# Shaping a nanobody against the sulfurtransferase GlpE

The site on GlpE, a bacterial thiosulfate sulfurtransferase, posed a mixed chemical problem. Nonpolar side chains lay beside serine, asparagine and acidic residues, so a binder had to cover greasy surface without stranding polar groups away from water or a hydrogen-bond partner. All structures and binding effects described here were computed, not measured.

Target sequence: MSGFKRISPADAKVILEQGNAKVADIRDVMSFQAGHIRDAIRVDNDNLPEFMAAASKELPLLVCCYHGNSSQGAAQFFSEQGFSDVYSIDGGYEMWKMVAPDWCNR

Starting nanobody: EVQLLESGGGEVQPGGSLRLSCAASGFTLGDYDMSWYRQAPGKQREWVSEIFSTGLIFYAESVKGRFTISRDNAKNTLYLQMSSLRAEDTAVYYCAKIDEDAPPEDAIHWGQGTLVTVKP

Modelled complex:
């Protein structure tokens, strides 16, 4: 098992533009509502089982936190759950919103 | 000034249970994402479990169903309840604070570790 990879926001945007990737956002509700990566799903204890059941484990999964530090533990978890192509976004949403503002929802 | 002091390690037979504690000082534990890691002799340190400030919890597949991470914010203490212990769980267990505001090279603050030994 290869584990997760770290990825820049610019490179993650390229993956998202291909239309096959999912984004798991592990930030709090208010931060997510204030802004998040387009089509990101906020993951919490209540919806984690549904997220896992719905996501294709063969396709890329990007994990987003505030600045890219805590998302690495979450990415490791997902890689161990059978996701074959898991990334932690360096700089988190704070860097994403500066690099890829056209890929943000409020 | 951030300090993490692990305790509760010891020697246990297979199938046994231990509860690890991590007393935190210098910060409010509930405001941060907290993790347990472990390092067996001659191996790299590996992630075990994480509890986020939001209450989201993840486990490594190797410990899922056997270990439970929790925290007591009133005591500023992180816990790892370990059950159904196996020889491969023998390791030094480290508490870790993850600082989302720090640069990646400074993002993890480590405790000193507590040794868990599961006898054959």
């Amino acid at each position: 098992m290869s584990g997760f990879k770290r990825i820049s926001p610019a490179d993650a945007k390229v993956i998202l533009e291909q239309g096959n990737a999912k984004v798991a956002d592990i930030r709090d509700v208010m931060s997510f509502q204030a802004g998040h990566i387009r089509d990101a799903i906020r993951v919490d204890n209540d919806n984690l089982p549904e997220f896992m059941a719905a996501a294709s484990k063969e396709l890329p999964l990007l994990v987003c936190c505030y600045h890219g530090n805590s998302s690495q533990g979450a990415a490791q978890f997902f890689s161990e759950q059978g996701f074959s192509d898991v990334y932690s976004i360096d700089g988190g949403y704070e860097m994403w919103k500066m690099v890829a503002p056209d890929w943000c929802n409020r | 000034e951030v300090q993490l002091l692990e305790s509760g390690g010891g020697e246990v037979q297979p199938g046994g249970s231990l509860r690890l504690s991590c007393a935190a000082s210098g910060f409010t534990l509930g405001d941060y994402d907290m993790s347990w890691y472990r390092q067996a002799p001659g191996k790299q340190r590996e992630w075990v479990s994480e509890i986020f400030s939001t209450g989201l919890i993840f486990y490594a597949e190797s410990v899922k169903g056997r270990f439970t991470i929790s925290r007591d914010n009133a005591k500023n203490t992180l816990y790892l309840q370990m059950s159904s212990l196996r020889a491969e769980d023998t390791a030094v267990y480290y508490c870790a604070k993850i600082d989302e505001d720090a640069p990646p090279e400074d993002a993890i603050h480590w405790g000193q570790g507590t040794l868990v030994t599961v006898k054959p």

Residues are numbered sequentially along each chain, not by an antibody scheme. Each mutant was compared with the parent sequence, meaning the best design up to that point.

In the starting model, the nanobody's CDR2 loop lay against target Ile26, Asn45, Ala74 and Phe77, while its CDR3 loop gathered around target Asn69 and Ser70. Framework residues Trp47 and Glu61 met the target helix between Gly73 and Gln81.

## CDR2 and CDR3 along the target helix

In the F58L variant, predicted recognition of the target was far better. The binder's Phe58, in CDR2, had rested against target Leu48, Ala74 and Phe77. Leucine kept the contacts with Ala74 and Phe77 but no longer reached Leu48, which suggested that a smaller nonpolar side chain sat more comfortably against this helix. F58L was carried forward.

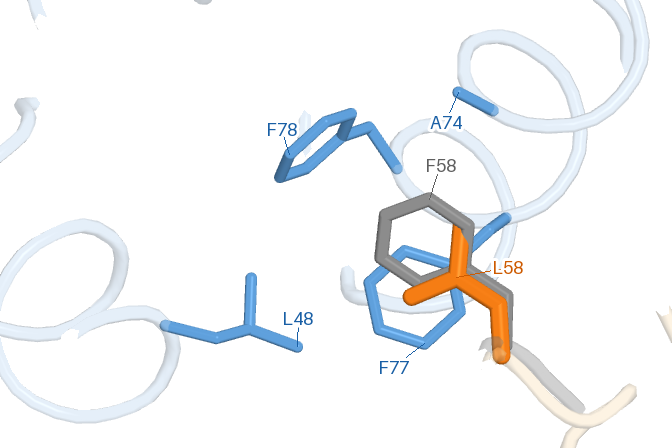
F58L is shown with the old side chain in gray, the new one in orange, and target Leu48, Ala74, Phe77 and Phe78 in blue. Only one of the repeated predictions is pictured each time, with dashes for its possible hydrogen bonds; the text goes by what most predictions agree on, which may be fewer bonds.

In silico, the CDR3 change I98L was expected to lower affinity for the target. Isoleucine had touched target Asn69 and Ser70, whereas leucine retained only Ser70. These isomers branch at different carbons, and moving the branch may have cost useful contact with Asn69. The parent sequence kept Ile98.

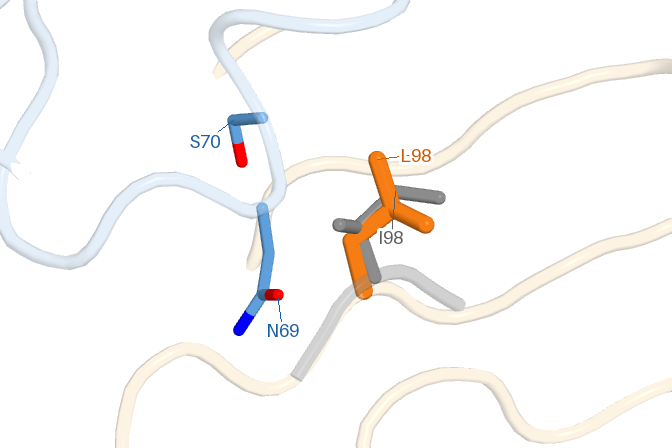
I98L is shown beside target Asn69 and Ser70.

Once F52L was in the sequence, predicted affinity was lower. The ring of Phe52 in CDR2 had spanned target Ile26 and Ser70, but leucine reached only Ile26. Nonpolar character alone apparently could not replace the breadth of the ring, and the change was dropped.

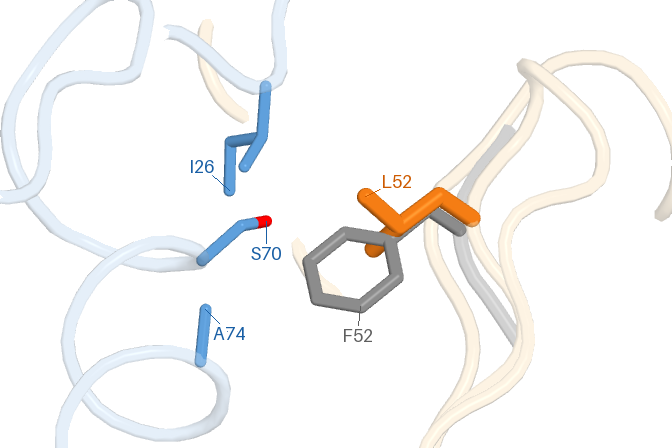
F52L appears with target Ile26, Ser70 and Ala74.

When P104D was introduced into the parent sequence, modelled binding was weakened. Pro104 in CDR3 had leaned against target Arg6, and aspartate formed a salt bridge with that arginine instead. Exposed ion pairs often gain little because water already solvates both charges, and this one may not have repaid the loss of proline's rigidity. Pro104 stayed.

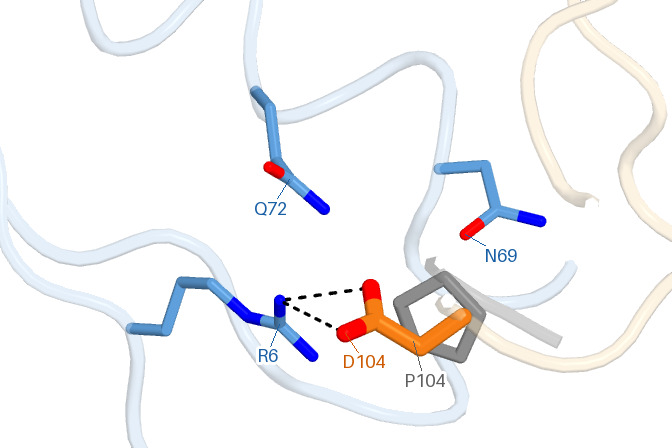
P104D is drawn with target Arg6, Asn69 and Gln72.

## CDR2 around target Ile26

Relative to the parent sequence, L56W seemed in the model to strongly disfavor complex formation. The binder's Leu56 had covered target Ile26, Asp44 and Asn45. Tryptophan kept these, extended to Val43 and Leu48, and hydrogen-bonded to Asn45. The added contacts did not explain the loss, although accommodating the bulky ring may have imposed strain. The mutant was set aside.

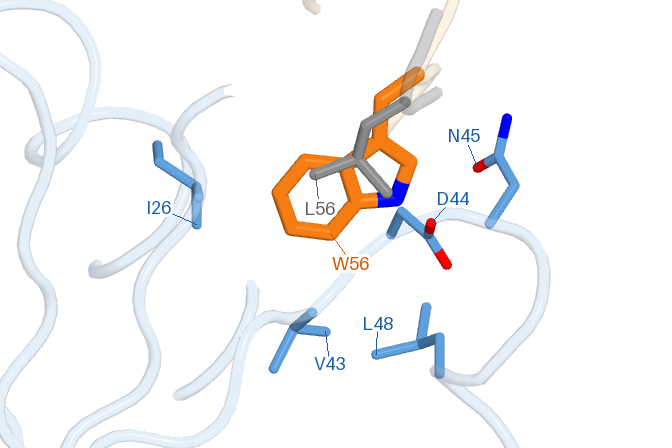
L56W is shown among target Ile26, Val43, Asp44, Asn45 and Leu48.

In the F52M variant, computed recognition of the target was far poorer. Like leucine at this position, methionine held on to target Ile26 and lost Ser70. Its flexible chain also costs more to immobilize, which might account for the larger penalty. The parent sequence retained Phe52.

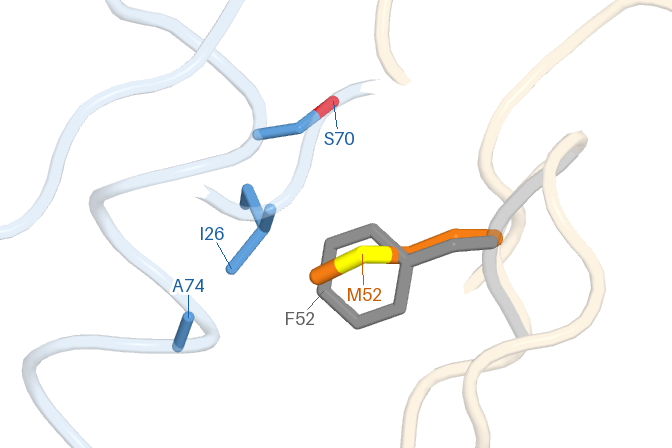
F52M appears beside target Ile26, Ser70 and Ala74.

## CDR3 beside target Asn69

In silico, I98L and P104D together were expected to raise affinity for the target. Leu98 again kept target Ser70 and gave up Asn69. Position 104 left target Arg6, and this time the aspartate merely grazed Asn69. Elsewhere, binder Glu61 settled against target Glu80, binder Leu56 lost Ile26, and binder Glu100 lost its hydrogen bonds to the target backbone at Gly68 and Asn69.

Each change had been unfavorable alone, so the gain belonged to the pair. The contacts did not clearly explain it, but the two changes may have let CDR3 settle differently. Both joined F58L in the parent sequence.

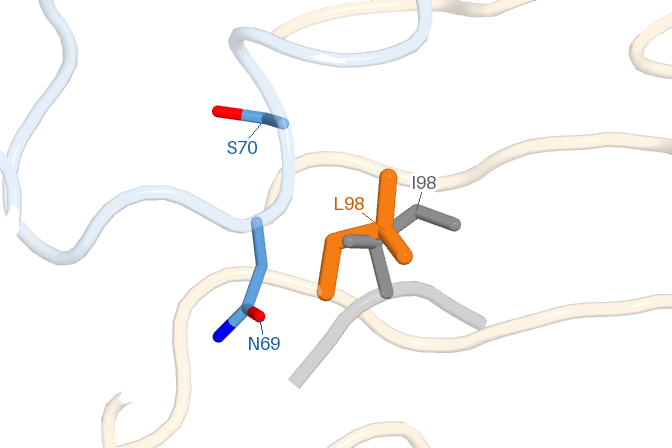
I98L, from the mutant that also carried P104D, is shown with target Asn69 and Ser70.

## The CDR2 and CDR1 surfaces

Once L56Y and Y59E were in the sequence, predicted affinity was much lower, and the nanobody adopted a different orientation. In CDR2, Leu56 had lain against target Asp44 and Asn45, whereas Tyr56 only skimmed Glu80 and Gln81. Position 59 exchanged a faint contact with target Phe77 for a backbone hydrogen bond to Gln76. Neither change could be blamed alone, though the result echoed the cost of a large ring in L56W. Neither was kept.

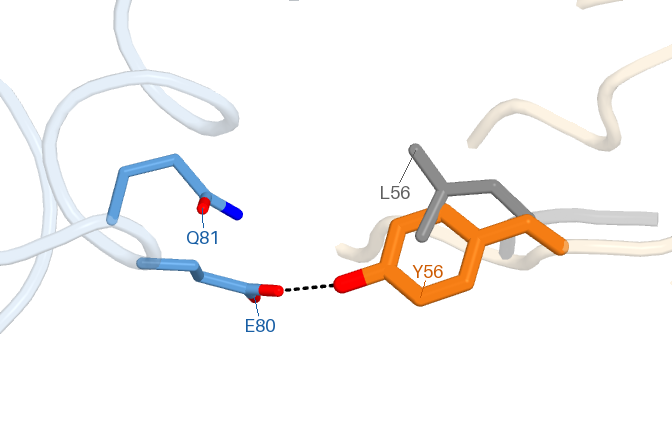
L56Y is shown near target Glu80 and Gln81, with the old binder laid onto the new pose.

When D33H and A107T were introduced into the parent sequence, modelled binding was greatly weakened. Asp33 in CDR1 had both touched and hydrogen-bonded to target Ser70, and histidine preserved the touch without the bond. In CDR3, position 107 only brushed target Asn69 before and after. Losing a carboxylate partner for the serine was a plausible cause, but the changes were not separated. Both were discarded.

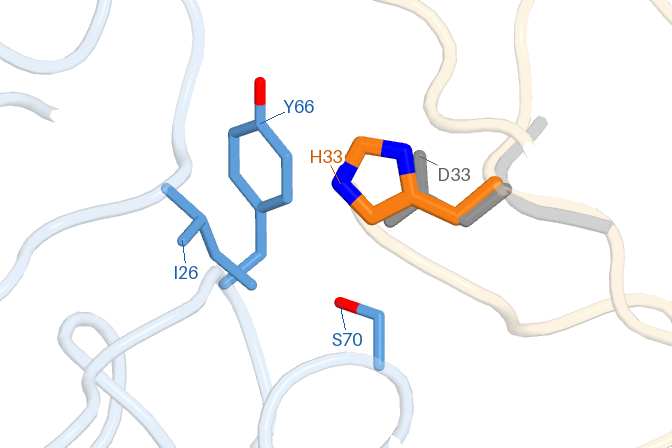
D33H is drawn with target Ile26, Tyr66 and Ser70.

## CDR3 facing target His67, Asn69 and Ser70

Relative to the parent sequence, D101N was predicted to strongly disfavor complex formation. Aspartate and asparagine alike made only glancing contact with target His67, while the neighboring binder Glu100 gained contact with target Cys65 and a hydrogen bond to the backbone of Asn69. These contacts did not account for the loss. The negative charge may have mattered for loop shape or longer-range attraction, and Asp101 remained.

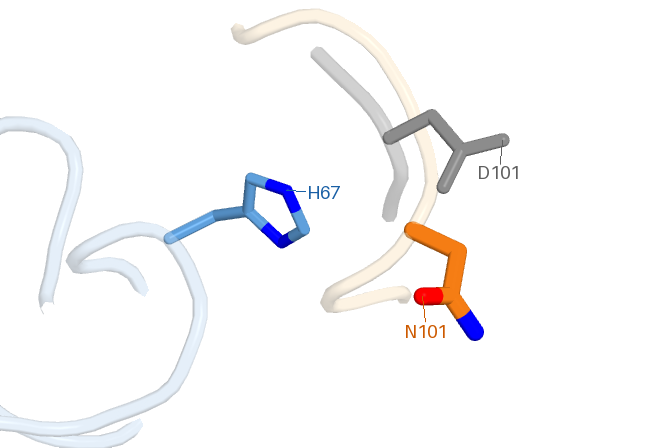
D101N appears next to target His67.

In the L98G variant, predicted recognition of the target was poorer. Removing the side chain removed its contact with target Ser70 and left Gly98 just within reach of Asn69. Binder Glu50 gained a hydrogen bond to Ser70, apparently too little to offset the lost packing and a presumably looser backbone. Leu98 was retained.

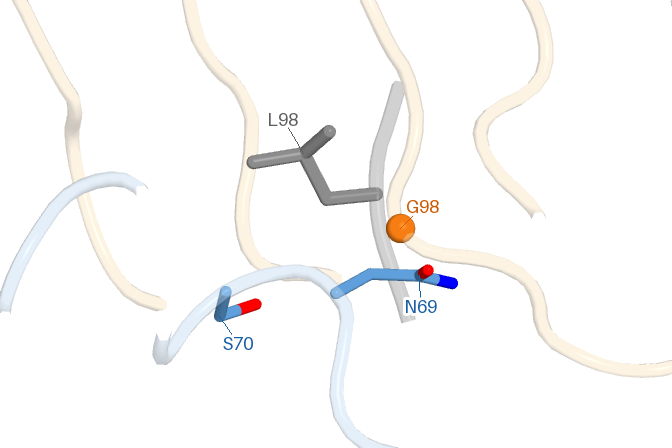
L98G is shown with target Asn69 and Ser70.

In silico, D104S was expected to lower affinity for the target. Both side chains made only marginal contact with target Asn69, so direct interactions offered no explanation. With Leu98 present, aspartate may have supported the loop's arrangement in a way that serine could not. The parent sequence kept Asp104.

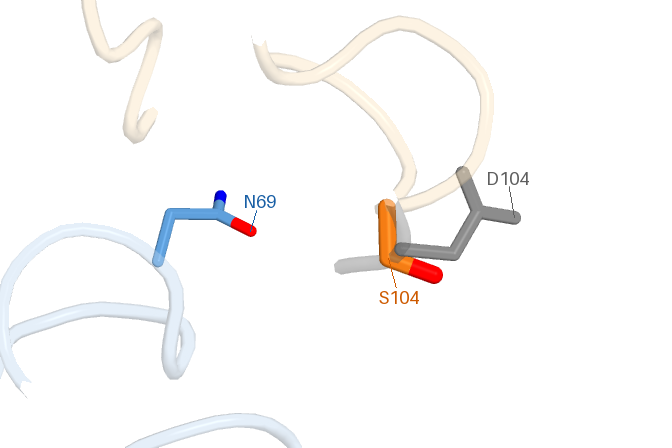
D104S is drawn beside target Asn69.

Once P103D was in the sequence, predicted affinity was higher. Pro103 had lightly brushed target His67 and Asn69, while aspartate made no lasting contact with the target. The benefit was therefore probably indirect, perhaps from freeing the backbone of proline's constraint or from placing a well-solvated charge on the loop. P103D was carried forward alongside F58L, I98L and P104D.

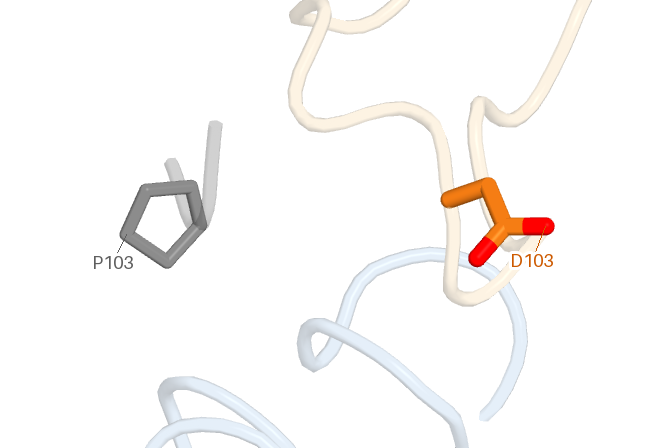
P103D is shown with the old binder laid onto the new pose and no target residue close enough to be drawn.

When A102N was introduced into the parent sequence, modelled binding was left essentially unchanged. Ala102 had scarcely reached target His67, and asparagine found no stable partner on the target. A small polar side chain could presumably face water here at little cost or gain. The change was not adopted.

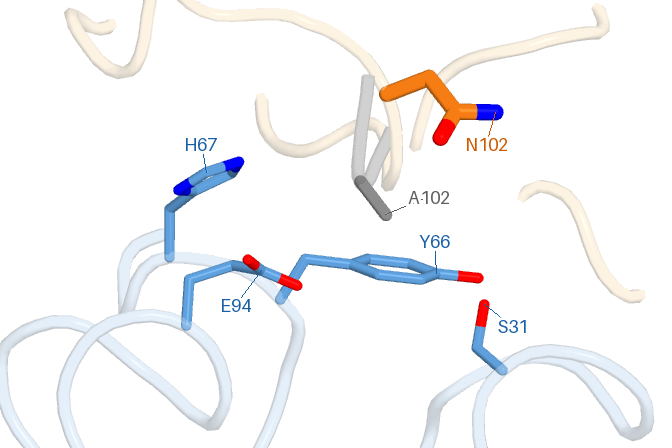
A102N appears with target Ser31, Tyr66, His67 and Glu94.

## The Ala74 and Phe77 patch and the Tyr66 loop of the target

Relative to the parent sequence, L58F with D101Y seemed in the model to strongly disfavor complex formation. The restored Phe58 again reached target Leu48 as well as Ala74 and Phe77, and Tyr101 pressed against target His67, which aspartate had only grazed. Binder Leu56 regained target Ile26, and binder Asp99 and Glu100 gained hydrogen bonds to target Asn69 and Gly68, respectively. Meanwhile, binder Glu50 parted from target Ser70, and binder Ile108 from Asn69.

The mutant both reversed a favorable change and removed the charge at position 101, so either could have contributed. It was not carried forward.

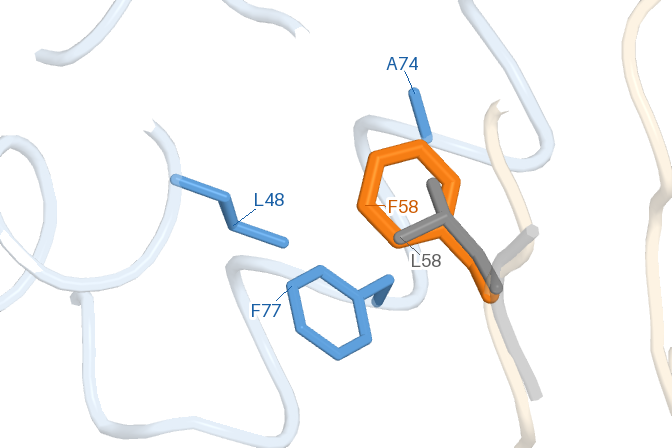
L58F is shown against target Leu48, Ala74 and Phe77.

In the variant carrying L58I and E100K, predicted recognition of the target was intact, at about the level of the parent sequence. Isoleucine covered target Ala74 and Phe77 as leucine had. Glu100 had by then been resting against target Tyr66, which lysine hardly met. Binder Asp99 gained a backbone hydrogen bond to target Ser70, binder Ala102 reached Glu94, and binder Leu56 lost Asp44. Both changes appeared tolerable, although opposing effects could have cancelled. The parent sequence stayed as it was.

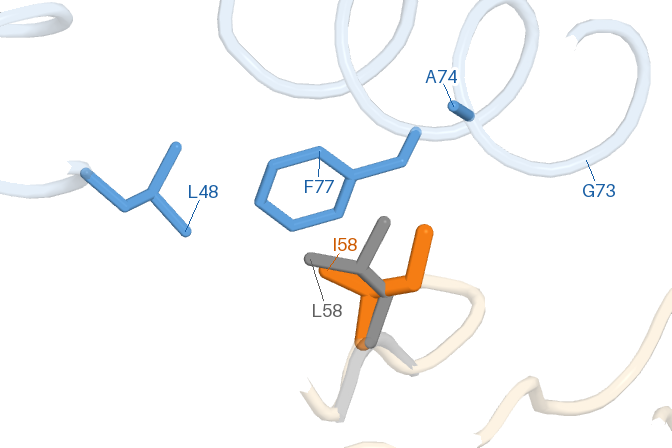
L58I is drawn with target Leu48, Gly73, Ala74 and Phe77.

## The side chains around target Ser70

In silico, F52N was expected to lower affinity sharply. Asparagine replaced the ring's contacts with target Ile26 and Ser70 by a hydrogen bond to the Ile26 backbone. Binder Glu50 gained contact with target Gly73, and binder Leu56 with Ile26. As with leucine and methionine, position 52 no longer reached Ser70, and a polar bond seemed a poor exchange for the aromatic surface. Phe52 was kept.

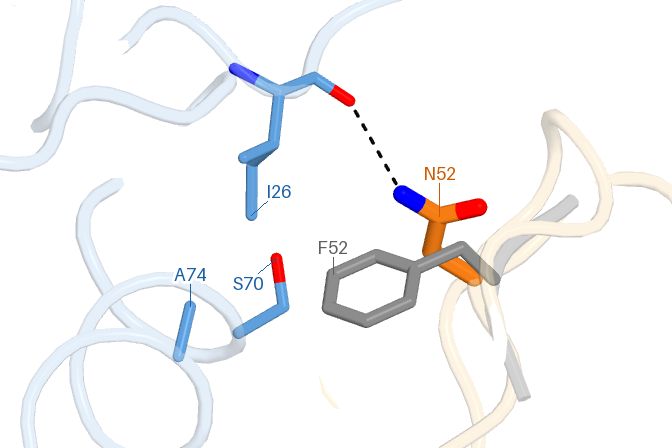
F52N appears among target Ile26, Ser70 and Ala74.

Once L98T was in the sequence, computed affinity was much lower. Threonine lay against target Asn69 instead of Ser70. Binder Asp33 also lost its packing against Ser70, and framework Trp47 drew away from target Gly73 and Gln76. In CDR2, Phe52, Thr54 and Leu56 picked up target Ala74, Arg27 and Ile26, respectively. The smaller, more polar residue appeared to unsettle the interface well beyond its own position, and the change was rejected.

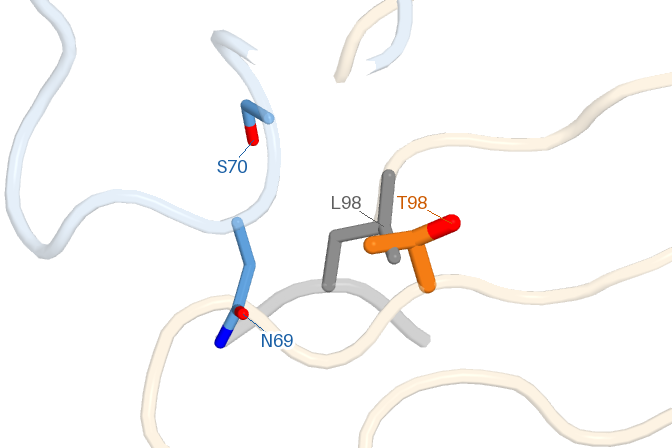
L98T is shown beside target Asn69 and Ser70.

## The interface as a whole

The best design carried F58L, I98L, P103D and P104D. It was predicted to bind far better than the starting nanobody, and its interface was modelled with confidence.

Final sequence: EVQLLESGGGEVQPGGSLRLSCAASGFTLGDYDMSWYRQAPGKQREWVSEIFSTGLILYAESVKGRFTISRDNAKNTLYLQMSSLRAEDTAVYYCAKLDEDADDEDAIHWGQGTLVTVKP

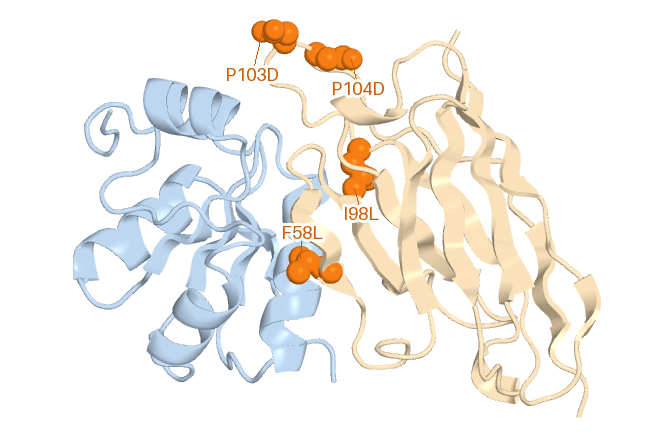
The whole final complex is shown with the target in pale blue, the binder in pale orange, and the side chains that differ from the start as orange spheres.

The predictions favored a binder that surrounded target Ser70 with an aromatic Phe52, a hydrogen-bonding Asp33 and a sizeable aliphatic residue at position 98. Against target Ala74 and Phe77, they preferred leucine to phenylalanine at binder position 58, with isoleucine tolerated in a double mutant. Leu56 suited the surface at target Asp44 and Asn45. Framework Trp47 and Glu61 held the target helix in the final model, though neither was varied.

In CDR3, the predictions favored aspartate at positions 101, 103 and 104 despite little direct contact. That preference depended on context, since Asp104 and Leu98 helped as a pair and each hurt alone. The changes to avoid, by these predictions, were replacing the ring at position 52, placing large aromatics at 56 or 58, shrinking 98 to glycine or threonine, and neutralizing Asp101, even when the mutant gained contacts elsewhere.